# Designing a minibinder against a Replication protein A OB domain-containing protein

The target was a Replication protein A OB domain-containing protein from Capitella teleta, possibly a single domain of the full protein.

Target sequence: MALITFLILQCFYKKTTVDKVTGMSKEKYVGDVLEKGATRTSMFYVYSMEEGARIAQAAAMTFAVAKNIIRQNRNFCYGPDTKVYLKGMKFTFDQTVVDAFLRPPMCELAAIPSSPRKRVSVRGKVTRVTKVTSTAGGSRQQKIYLQDRSGIAAVLQLWDSQVMPDITVSASLTAYAVVPKGNGAFCLSSTKSMEILMEVEEMVEGIVFAVDDG

The starting binder was a largely helical 71-residue miniprotein: DSGFTMPLDEFLKFVSDMSDPKSFYNYLKEALQGEEGREYIRRAAKKMNPKQKEFMRKVFEKYGPEYLKLL

Predicted starting complex, target first:
Amino acid sequence: MALITFLILQCFYKKTTVDKVTGMSKEKYVGDVLEKGATRTSMFYVYSMEEGARIAQAAAMTFAVAKNIIRQNRNFCYGPDTKVYLKGMKFTFDQTVVDAFLRPPMCELAAIPSSPRKRVSVRGKVTRVTKVTSTAGGSRQQKIYLQDRSGIAAVLQLWDSQVMPDITVSASLTAYAVVPKGNGAFCLSSTKSMEILMEVEEMVEGIVFAVDDG
Amino acid sequence: DSGFTMPLDEFLKFVSDMSDPKSFYNYLKEALQGEEGREYIRRAAKKMNPKQKEFMRKVFEKYGPEYLKLL
């Protein structure tokens, strides 16, 4: 059996889905990976909770190798004979693919409700920050309200280790690698690879036309 | 850069799990071109049991005979 060598692009995360026919909940771990030699990222599904939890402890940008993976088109599935070895051998990968995953294109706030469910980056001024709270299931959560210069507002939902208790209102921020909720909502969710940069507001713009020693 | 970050005990288990010499050589070949990778294999070989060494010998005999000296 061929070995599959891959790069873990962000921590695997648990996902719960409901079977439309039976109504039963199914849990799985989901990862975004880049196979050695590939030009596009792939999904990696793990239905074993024990193995999914173990693999999810691997940090982003961890090299890994697996044997006996099940291929499903361009994606991977953990099968009954699958073994995954973390801290695998480093390999050369296409950095532009990784860069586009970690810093996907900027999306205007106005486009969020109609955006397909894909990774985007957003920018806005912080207008409101909720306190960090816990859900009934123990997850930490926090909302950041953003507004652009056109007055369009959106909500960024932060989870667990990504909550930012020190964030201040009126700061400008850029959030890379967030996911639109879809279904017409002005809502985004953080991802395991989200990066936030707080922007220093620039005060001096009045001499742009002057190319002298200003 | 060797590219190896796996602890030796995990690597030895990985060798024991392999049954396909070609696939394993293709996994190793880039790292074997560097001295750090060759030294890693040399250290691993000192701890290999006879079954692990025999598999590695099959790998190198067919696909990379210049590396037999690491075993």

The site on the target comprised strand residues Thr5, Val65, Lys67, Lys83 and Tyr85, and loop residues Met1, Ala2, Leu3, Lys36, Lys87, Gly88, Met89 and Lys90. It thus mixed nonpolar side chains with positively charged lysines.

All structures and outcomes here were computational predictions, untested by experiment. Each variant was built from and compared with the incumbent, the best design up to that point. Mutations always refer to the binder.

## 1. p.Glu30Gln

The mutation p.Glu30Gln was predicted to be tolerated, and the starting design remained the incumbent. Glu30, in the binder's second helix, had formed a salt bridge with target Lys36. Glutamine, similar in size but uncharged, made no lasting contact with the target. The bridge apparently contributed little, as is common for ion pairs that compete with water.

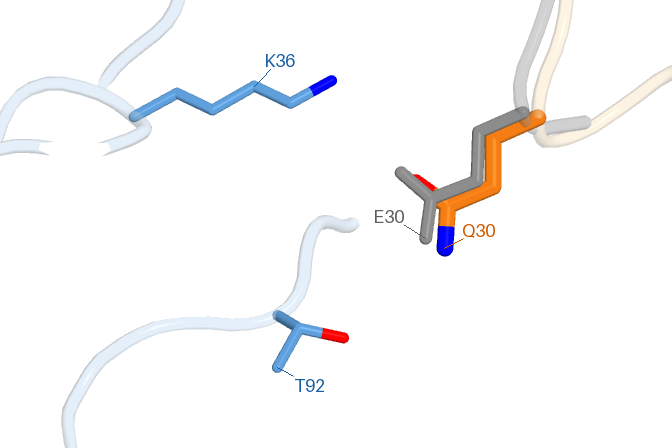
Binder mutation p.Glu30Gln beside target Lys36 and Thr92, with the old side chain gray, the new one orange and target residues blue. Throughout, dashed lines are the polar contacts of just the one model drawn; a bond that most other predictions lack is treated as absent in the text.

## 2. p.Tyr27Ile

With p.Tyr27Ile, affinity was expected to fall sharply, and the variant was discarded. Tyr27, also in the second helix, had rested against target Leu3, Val65 and Met89 and hydrogen-bonded to the Met89 backbone. Isoleucine yielded no reliable model of the complex. Although hydrophobic, it probably lacked the reach and broad face needed to cover this patch.

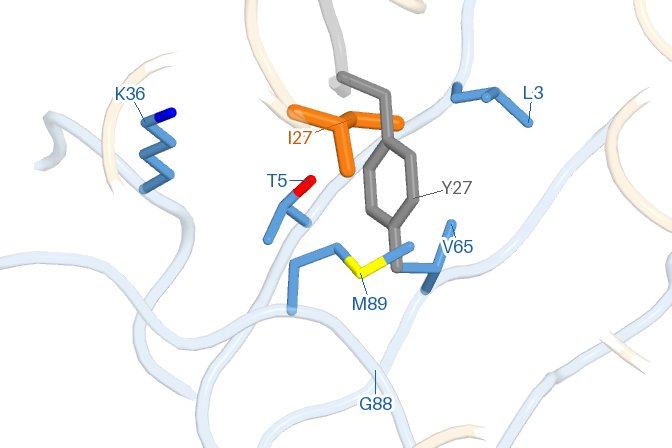
The p.Tyr27Ile site with target Leu3, Thr5, Lys36, Val65, Gly88 and Met89.

## 3. p.Ser19Thr, p.Ser23Gln and p.Gln33Ser

Together, p.Ser19Thr, p.Ser23Gln and p.Gln33Ser were expected to enhance affinity, and this variant became the incumbent. Binder positions 19, in a loop, and 33, in the second helix, had no persistent target contact before or after. In that same helix, Ser23 had hydrogen-bonded to the backbone of target Leu3. The longer Gln23 bonded instead to the backbone of target Met1 and lay against Ala2 and Leu3.

Elsewhere, binder Glu10 gained contact with target Tyr85, while binder Thr5 lost a hydrogen bond to target Gly88. Wider coverage of the target's N-terminus was a plausible source of the gain, but no mutation was tested alone.

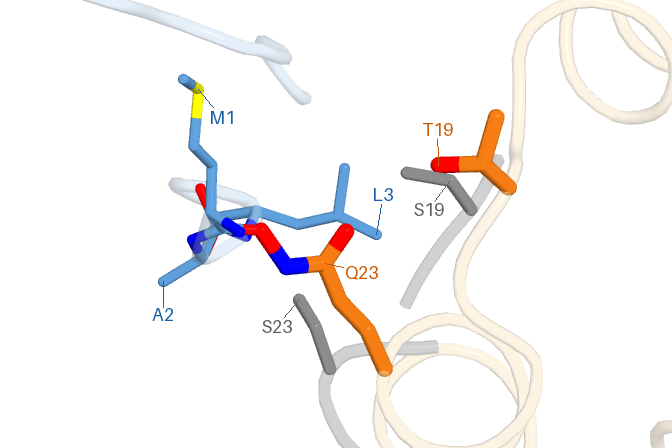
Mutations p.Ser23Gln and p.Ser19Thr with target Met1, Ala2 and Leu3.

## 4. p.Tyr27Lys

The mutation p.Tyr27Lys was predicted to be severely damaging and was not kept. In the incumbent, binder Tyr27 touched target Leu3, Thr5, Val65 and Met89 and retained its hydrogen bond. With lysine, the binder could not be placed with confidence. Neither a branched hydrophobic residue nor a long charged one had replaced tyrosine, suggesting that this patch called for the ring, perhaps with its hydroxyl.

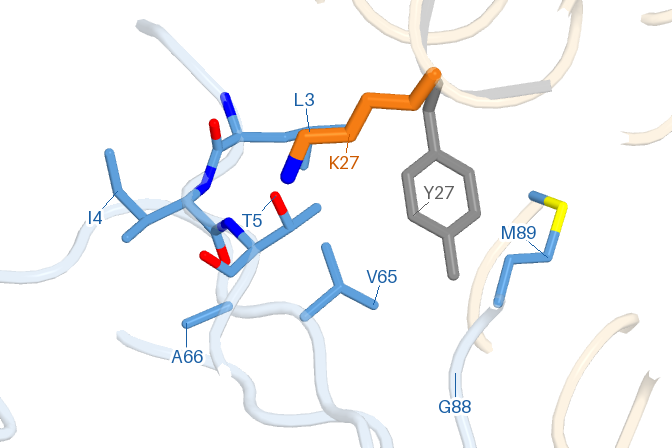
The p.Tyr27Lys variant laid onto the earlier design's pose, with target Leu3, Ile4, Thr5, Val65, Ala66, Gly88 and Met89.

## 5. p.Pro7Ser

Predicted to be advantageous, p.Pro7Ser was carried forward. Pro7, in the binder's N-terminal loop, had leaned on target Lys87, whereas serine made no stable target contact. Nearby, binder Thr5 gained hydrogen bonds to the backbone of target Gly88 and packing against Lys90. Binder Met6 lost its backbone bond to target Lys87, binder Glu10 its contact with target Tyr85, and binder Tyr27 its bond to target Met89.

Proline restricts the backbone, so removing it may have let the loop settle more comfortably, though these mixed changes did not establish a cause.

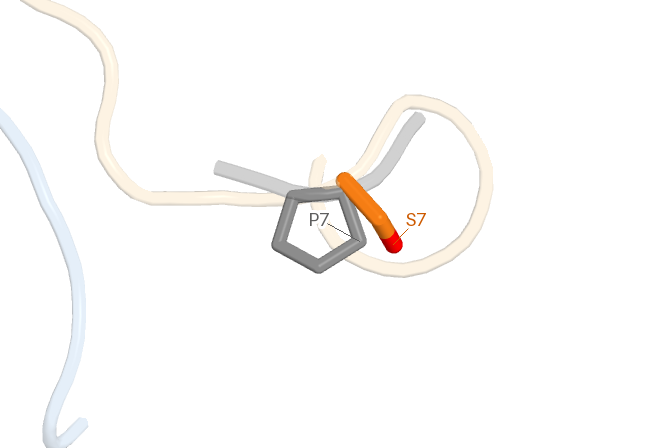
The p.Pro7Ser site, with the old binder laid onto the new pose and no target residue near enough to draw.

## 6. p.Lys69Glu

No appreciable change in affinity was expected from p.Lys69Glu, so the incumbent stood. Position 69 lay in the binder's fifth helix, and neither residue engaged the target. Reversing a charge away from the interface seemed to matter little, even against a lysine-rich site.

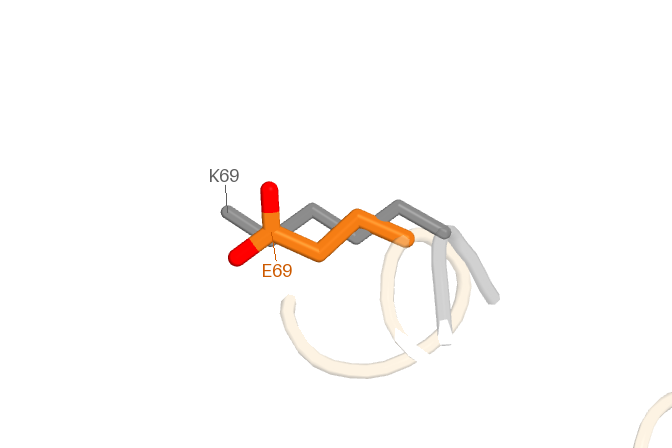
The p.Lys69Glu site, with no target residue close enough to be shown.

## 7. p.Asp17Phe

The mutation p.Asp17Phe was expected to reduce affinity greatly and was rejected. Asp17, in the binder's first helix, had formed a salt bridge with target Lys83, hydrogen-bonded to and packed against target Tyr85, and bonded through its backbone to target Lys67. The phenylalanine variant had no dependable pose. A bulky, nonpolar ring could not supply the carboxylate's interactions and may also have crowded this polar spot.

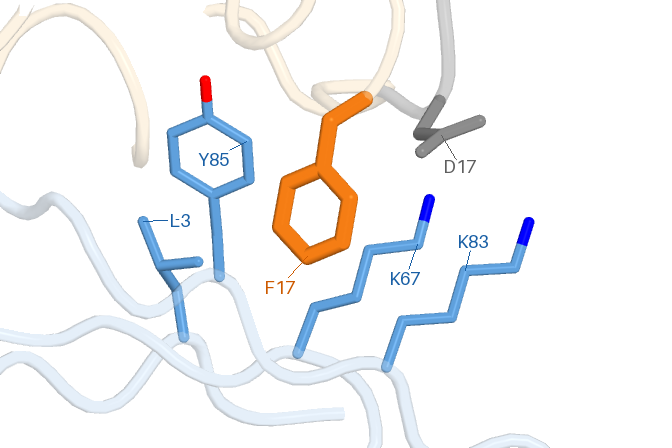
The p.Asp17Phe site with target Leu3, Lys67, Lys83 and Tyr85.

## 8. p.Glu10Arg, p.Met18Ile and p.Glu30Val

The combination of p.Glu10Arg, p.Met18Ile and p.Glu30Val was predicted to be highly damaging and was dropped. In the incumbent, Glu10 of the first helix packed and formed a salt bridge with target Lys87. Binder loop residue Met18 touched target Leu3, and binder Glu30 paired with target Lys36. No trustworthy complex emerged for the variant. Arginine might have repelled Lys87, or branched isoleucine fitted poorly against Leu3, but the individual effects could not be separated.

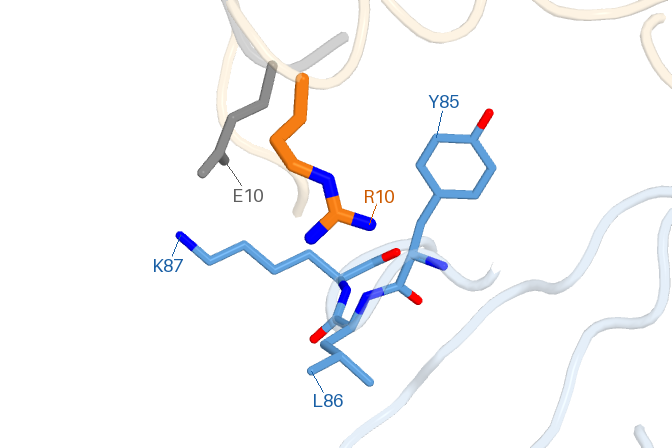
Mutation p.Glu10Arg, with the variant laid onto the earlier design's pose, beside target Tyr85, Leu86 and Lys87.

## 9. p.Glu10Leu

A large loss of affinity was expected for p.Glu10Leu, leaving the incumbent in place. Leucine still packed against target Lys87 but could not form the salt bridge. Binder Thr5 exchanged its backbone bond to target Gly88 for a bond to the Lys87 backbone, binder Met6 lost contact with Gly88, and binder Tyr27 regained its bond to target Met89. Since packing at position 10 survived, the missing negative charge was the likeliest cause.

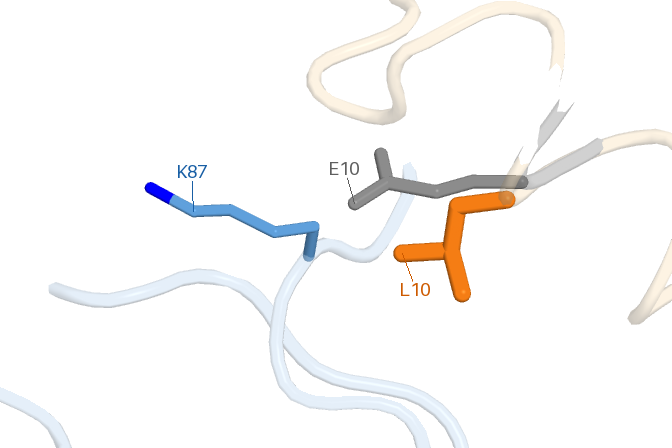
The p.Glu10Leu site next to target Lys87.

## 10. p.Met18Gln

The mutation p.Met18Gln was expected to enhance affinity and entered the incumbent. Glutamine kept methionine's packing against target Leu3. Binder Thr5 gained packing and a hydrogen bond with target Lys87, and binder Tyr27 recovered its bond to target Met89. Binder Thr5 lost its backbone bond to target Gly88, and binder Met6 its packing there.

Much the same rearrangement had accompanied p.Glu10Leu, so it could not by itself explain the gain. Possibly a polar tip on a similarly long side chain better suited this loop position.

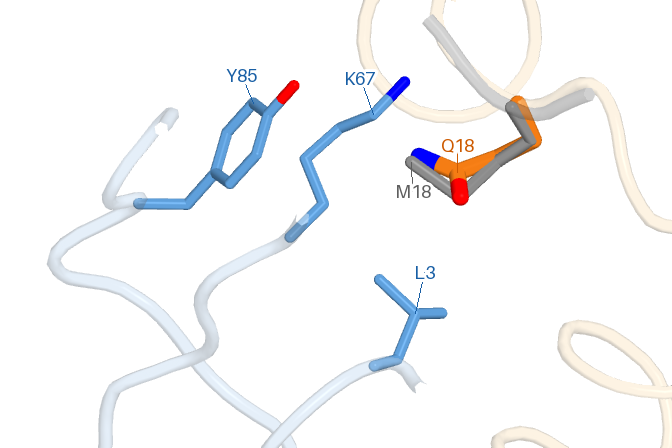
The p.Met18Gln site with target Leu3, Lys67 and Tyr85.

## 11. p.Phe4Leu, p.Gln23Lys and p.Glu30Asp

Made together, p.Phe4Leu, p.Gln23Lys and p.Glu30Asp were predicted to be very damaging, and none was retained. Phe4, in the binder's N-terminal loop, had packed against target Met89. Binder Gln23 had covered target Met1 to Leu3, and binder Glu30 had paired with target Lys36. The variant gave no convincing pose. Because the Lys36 bridge had earlier seemed dispensable, the lost ring at position 4 and the new charge at 23 were stronger suspects, though neither was isolated.

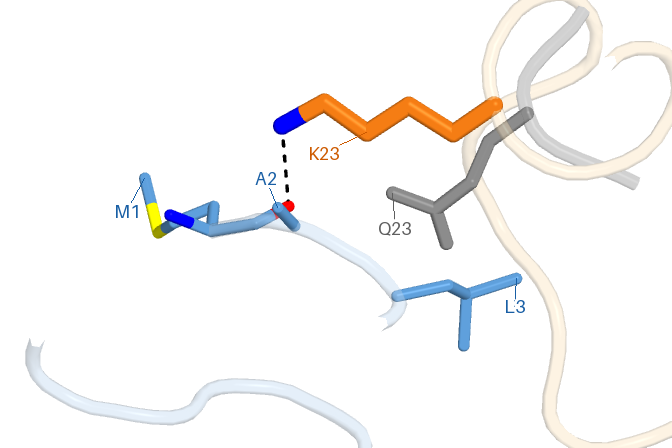
Mutation p.Gln23Lys with target Met1, Ala2 and Leu3.

## 12. p.Gln23Glu

The mutation p.Gln23Glu was predicted to be tolerated but did not displace the incumbent. Glutamate packed against target Met1 and Ala2, giving up glutamine's hydrogen bond to Met1 and its contact with Leu3. Binder Thr5 and Met6 shifted contacts from target Lys87 toward Gly88, and binder Tyr27 lost its bond to target Met89. These hydrogen bonds therefore appeared negotiable, and side-chain length may have mattered more at position 23.

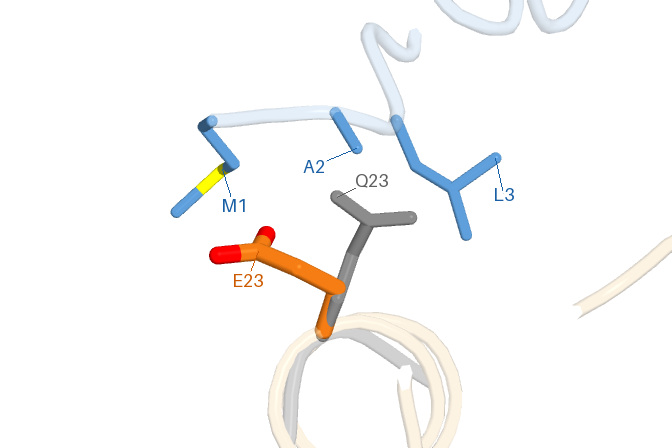
The p.Gln23Glu site with target Met1, Ala2 and Leu3.

## 13. p.Glu30Lys

Affinity was expected to stay about the same with p.Glu30Lys, and the incumbent was unchanged. The salt bridge to target Lys36 disappeared, and binder Lys30 found no steady partner on the target. That even charge reversal carried no evident cost supported the view that this bridge was peripheral.

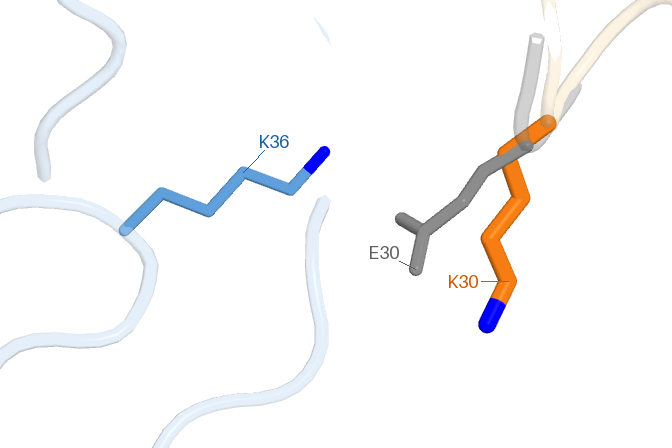
The p.Glu30Lys site next to target Lys36.

## 14. p.Asp1Ser, p.Phe14Ser and p.Gln23Asn

Jointly, p.Asp1Ser, p.Phe14Ser and p.Gln23Asn were expected to reduce affinity drastically, and the variant was set aside. Asp1, at the binder's N-terminus, had formed a salt bridge with target Lys90. Phe14, in its first helix, had packed against target Val65 and Tyr85, while binder Gln23 had reached target Met1 to Leu3. No reliable pose remained. Every mutation shortened a contacting side chain; losing the large Phe14 ring may have cost most, but this variant could not show that.

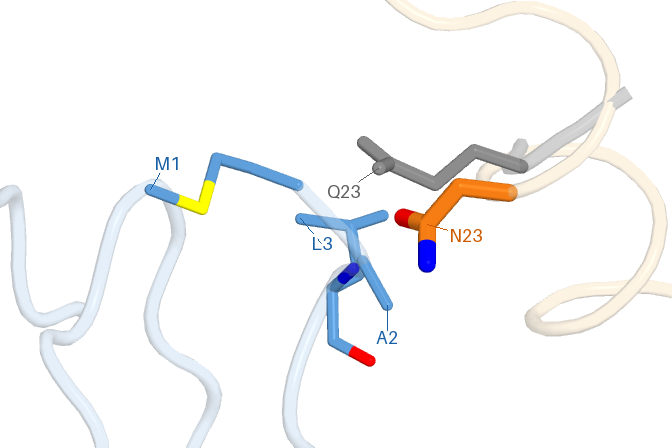
Mutation p.Gln23Asn, with the variant laid onto the earlier design's pose, beside target Met1, Ala2 and Leu3.

## 15. p.Phe4Tyr

The mutation p.Phe4Tyr was predicted to be strongly damaging and was not adopted. Phenylalanine had packed against target Met89, which tyrosine only grazed. Binder Asp1 also lost its salt bridge with target Lys90, and binder Thr5 its packing and hydrogen bond with target Lys87. The added hydroxyl, which needs room and a polar partner, may have displaced the ring and loosened the surrounding loop.

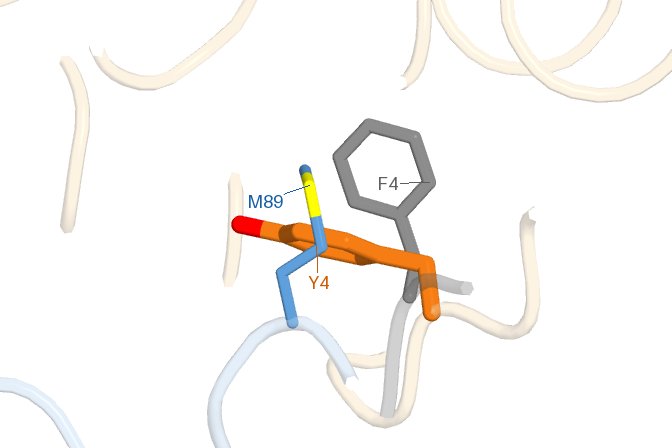
The p.Phe4Tyr site next to target Met89.

## 16. p.Gln18Ala

For p.Gln18Ala, a steep reduction in affinity was expected, so glutamine stayed. Binder Gln18 had rested on target Leu3, and with alanine the complex could not be modelled confidently. A methyl group was probably too short to provide the packing that methionine and glutamine had both supplied.

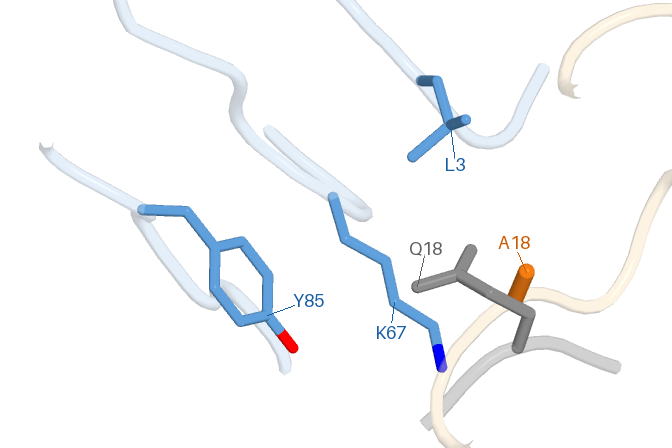
The p.Gln18Ala site with target Leu3, Lys67 and Tyr85.

## 17. p.Gln18Glu

The mutation p.Gln18Glu was predicted to be severely damaging, and the incumbent was kept. Despite its similar shape, glutamate lost glutamine's contact with target Leu3. Binder Glu10 lost its packing and salt bridge with target Lys87, while binder Met6 gained a backbone bond to that lysine. Binder Phe14 packed against target Lys67 and took over the backbone bond from binder Asp17. A charge beside nonpolar Leu3 was probably unfavorable, suggesting that position 18 needed neutrality as well as length.

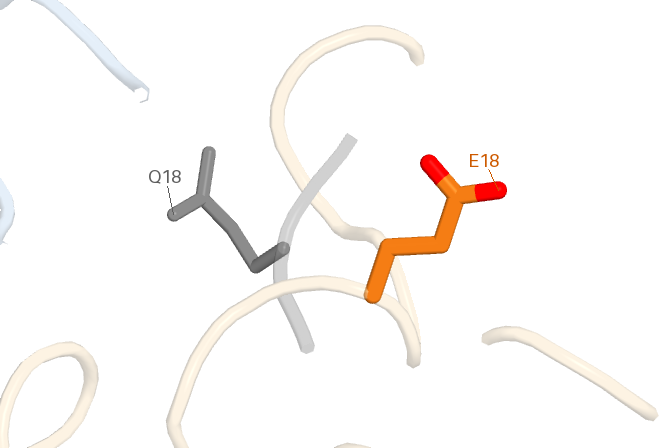
The p.Gln18Glu site, with the old binder laid onto the new pose and no target residue within drawing range.

## What the target wanted from a binder

The best design was variant 10, which carried p.Pro7Ser, p.Met18Gln, p.Ser19Thr, p.Ser23Gln and p.Gln33Ser. Its interface was modelled confidently, and its predicted affinity was far better than that of the starting design.

Final sequence: DSGFTMSLDEFLKFVSDQTDPKQFYNYLKEALSGEEGREYIRRAAKKMNPKQKEFMRKVFEKYGPEYLKLL

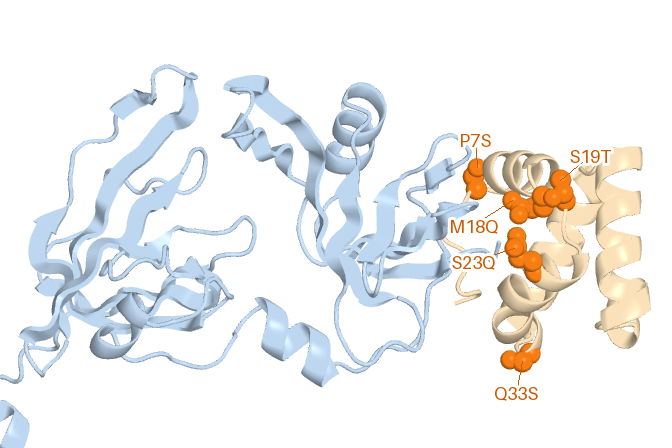
The whole final complex, with the target pale blue, the binder pale orange and side chains that differ from the start as orange spheres.

The predictions favored aromatic cover for the target's nonpolar surface: binder Tyr27 over target Leu3, Val65 and Met89, and binder Phe4 against target Met89. Binder Phe14 lay on target Val65 and Tyr85, although its importance was never tested alone. They also favored specific acidic residues, with binder Asp17 facing target Lys83 and Tyr85, and binder Glu10 facing target Lys87.

Near the target's N-terminus, the models preferred a long, uncharged side chain at binder position 18, with glutamine the best tried, and accepted glutamine or glutamate at 23. Serine was preferred to proline at binder position 7, while positions 30 and 69 tolerated charge reversal.

The changes to avoid, according to the predictions, were removing the ring at binder position 27, adding a hydroxyl at 4, making 10 or 17 hydrophobic, and truncating 18 or giving it a negative charge.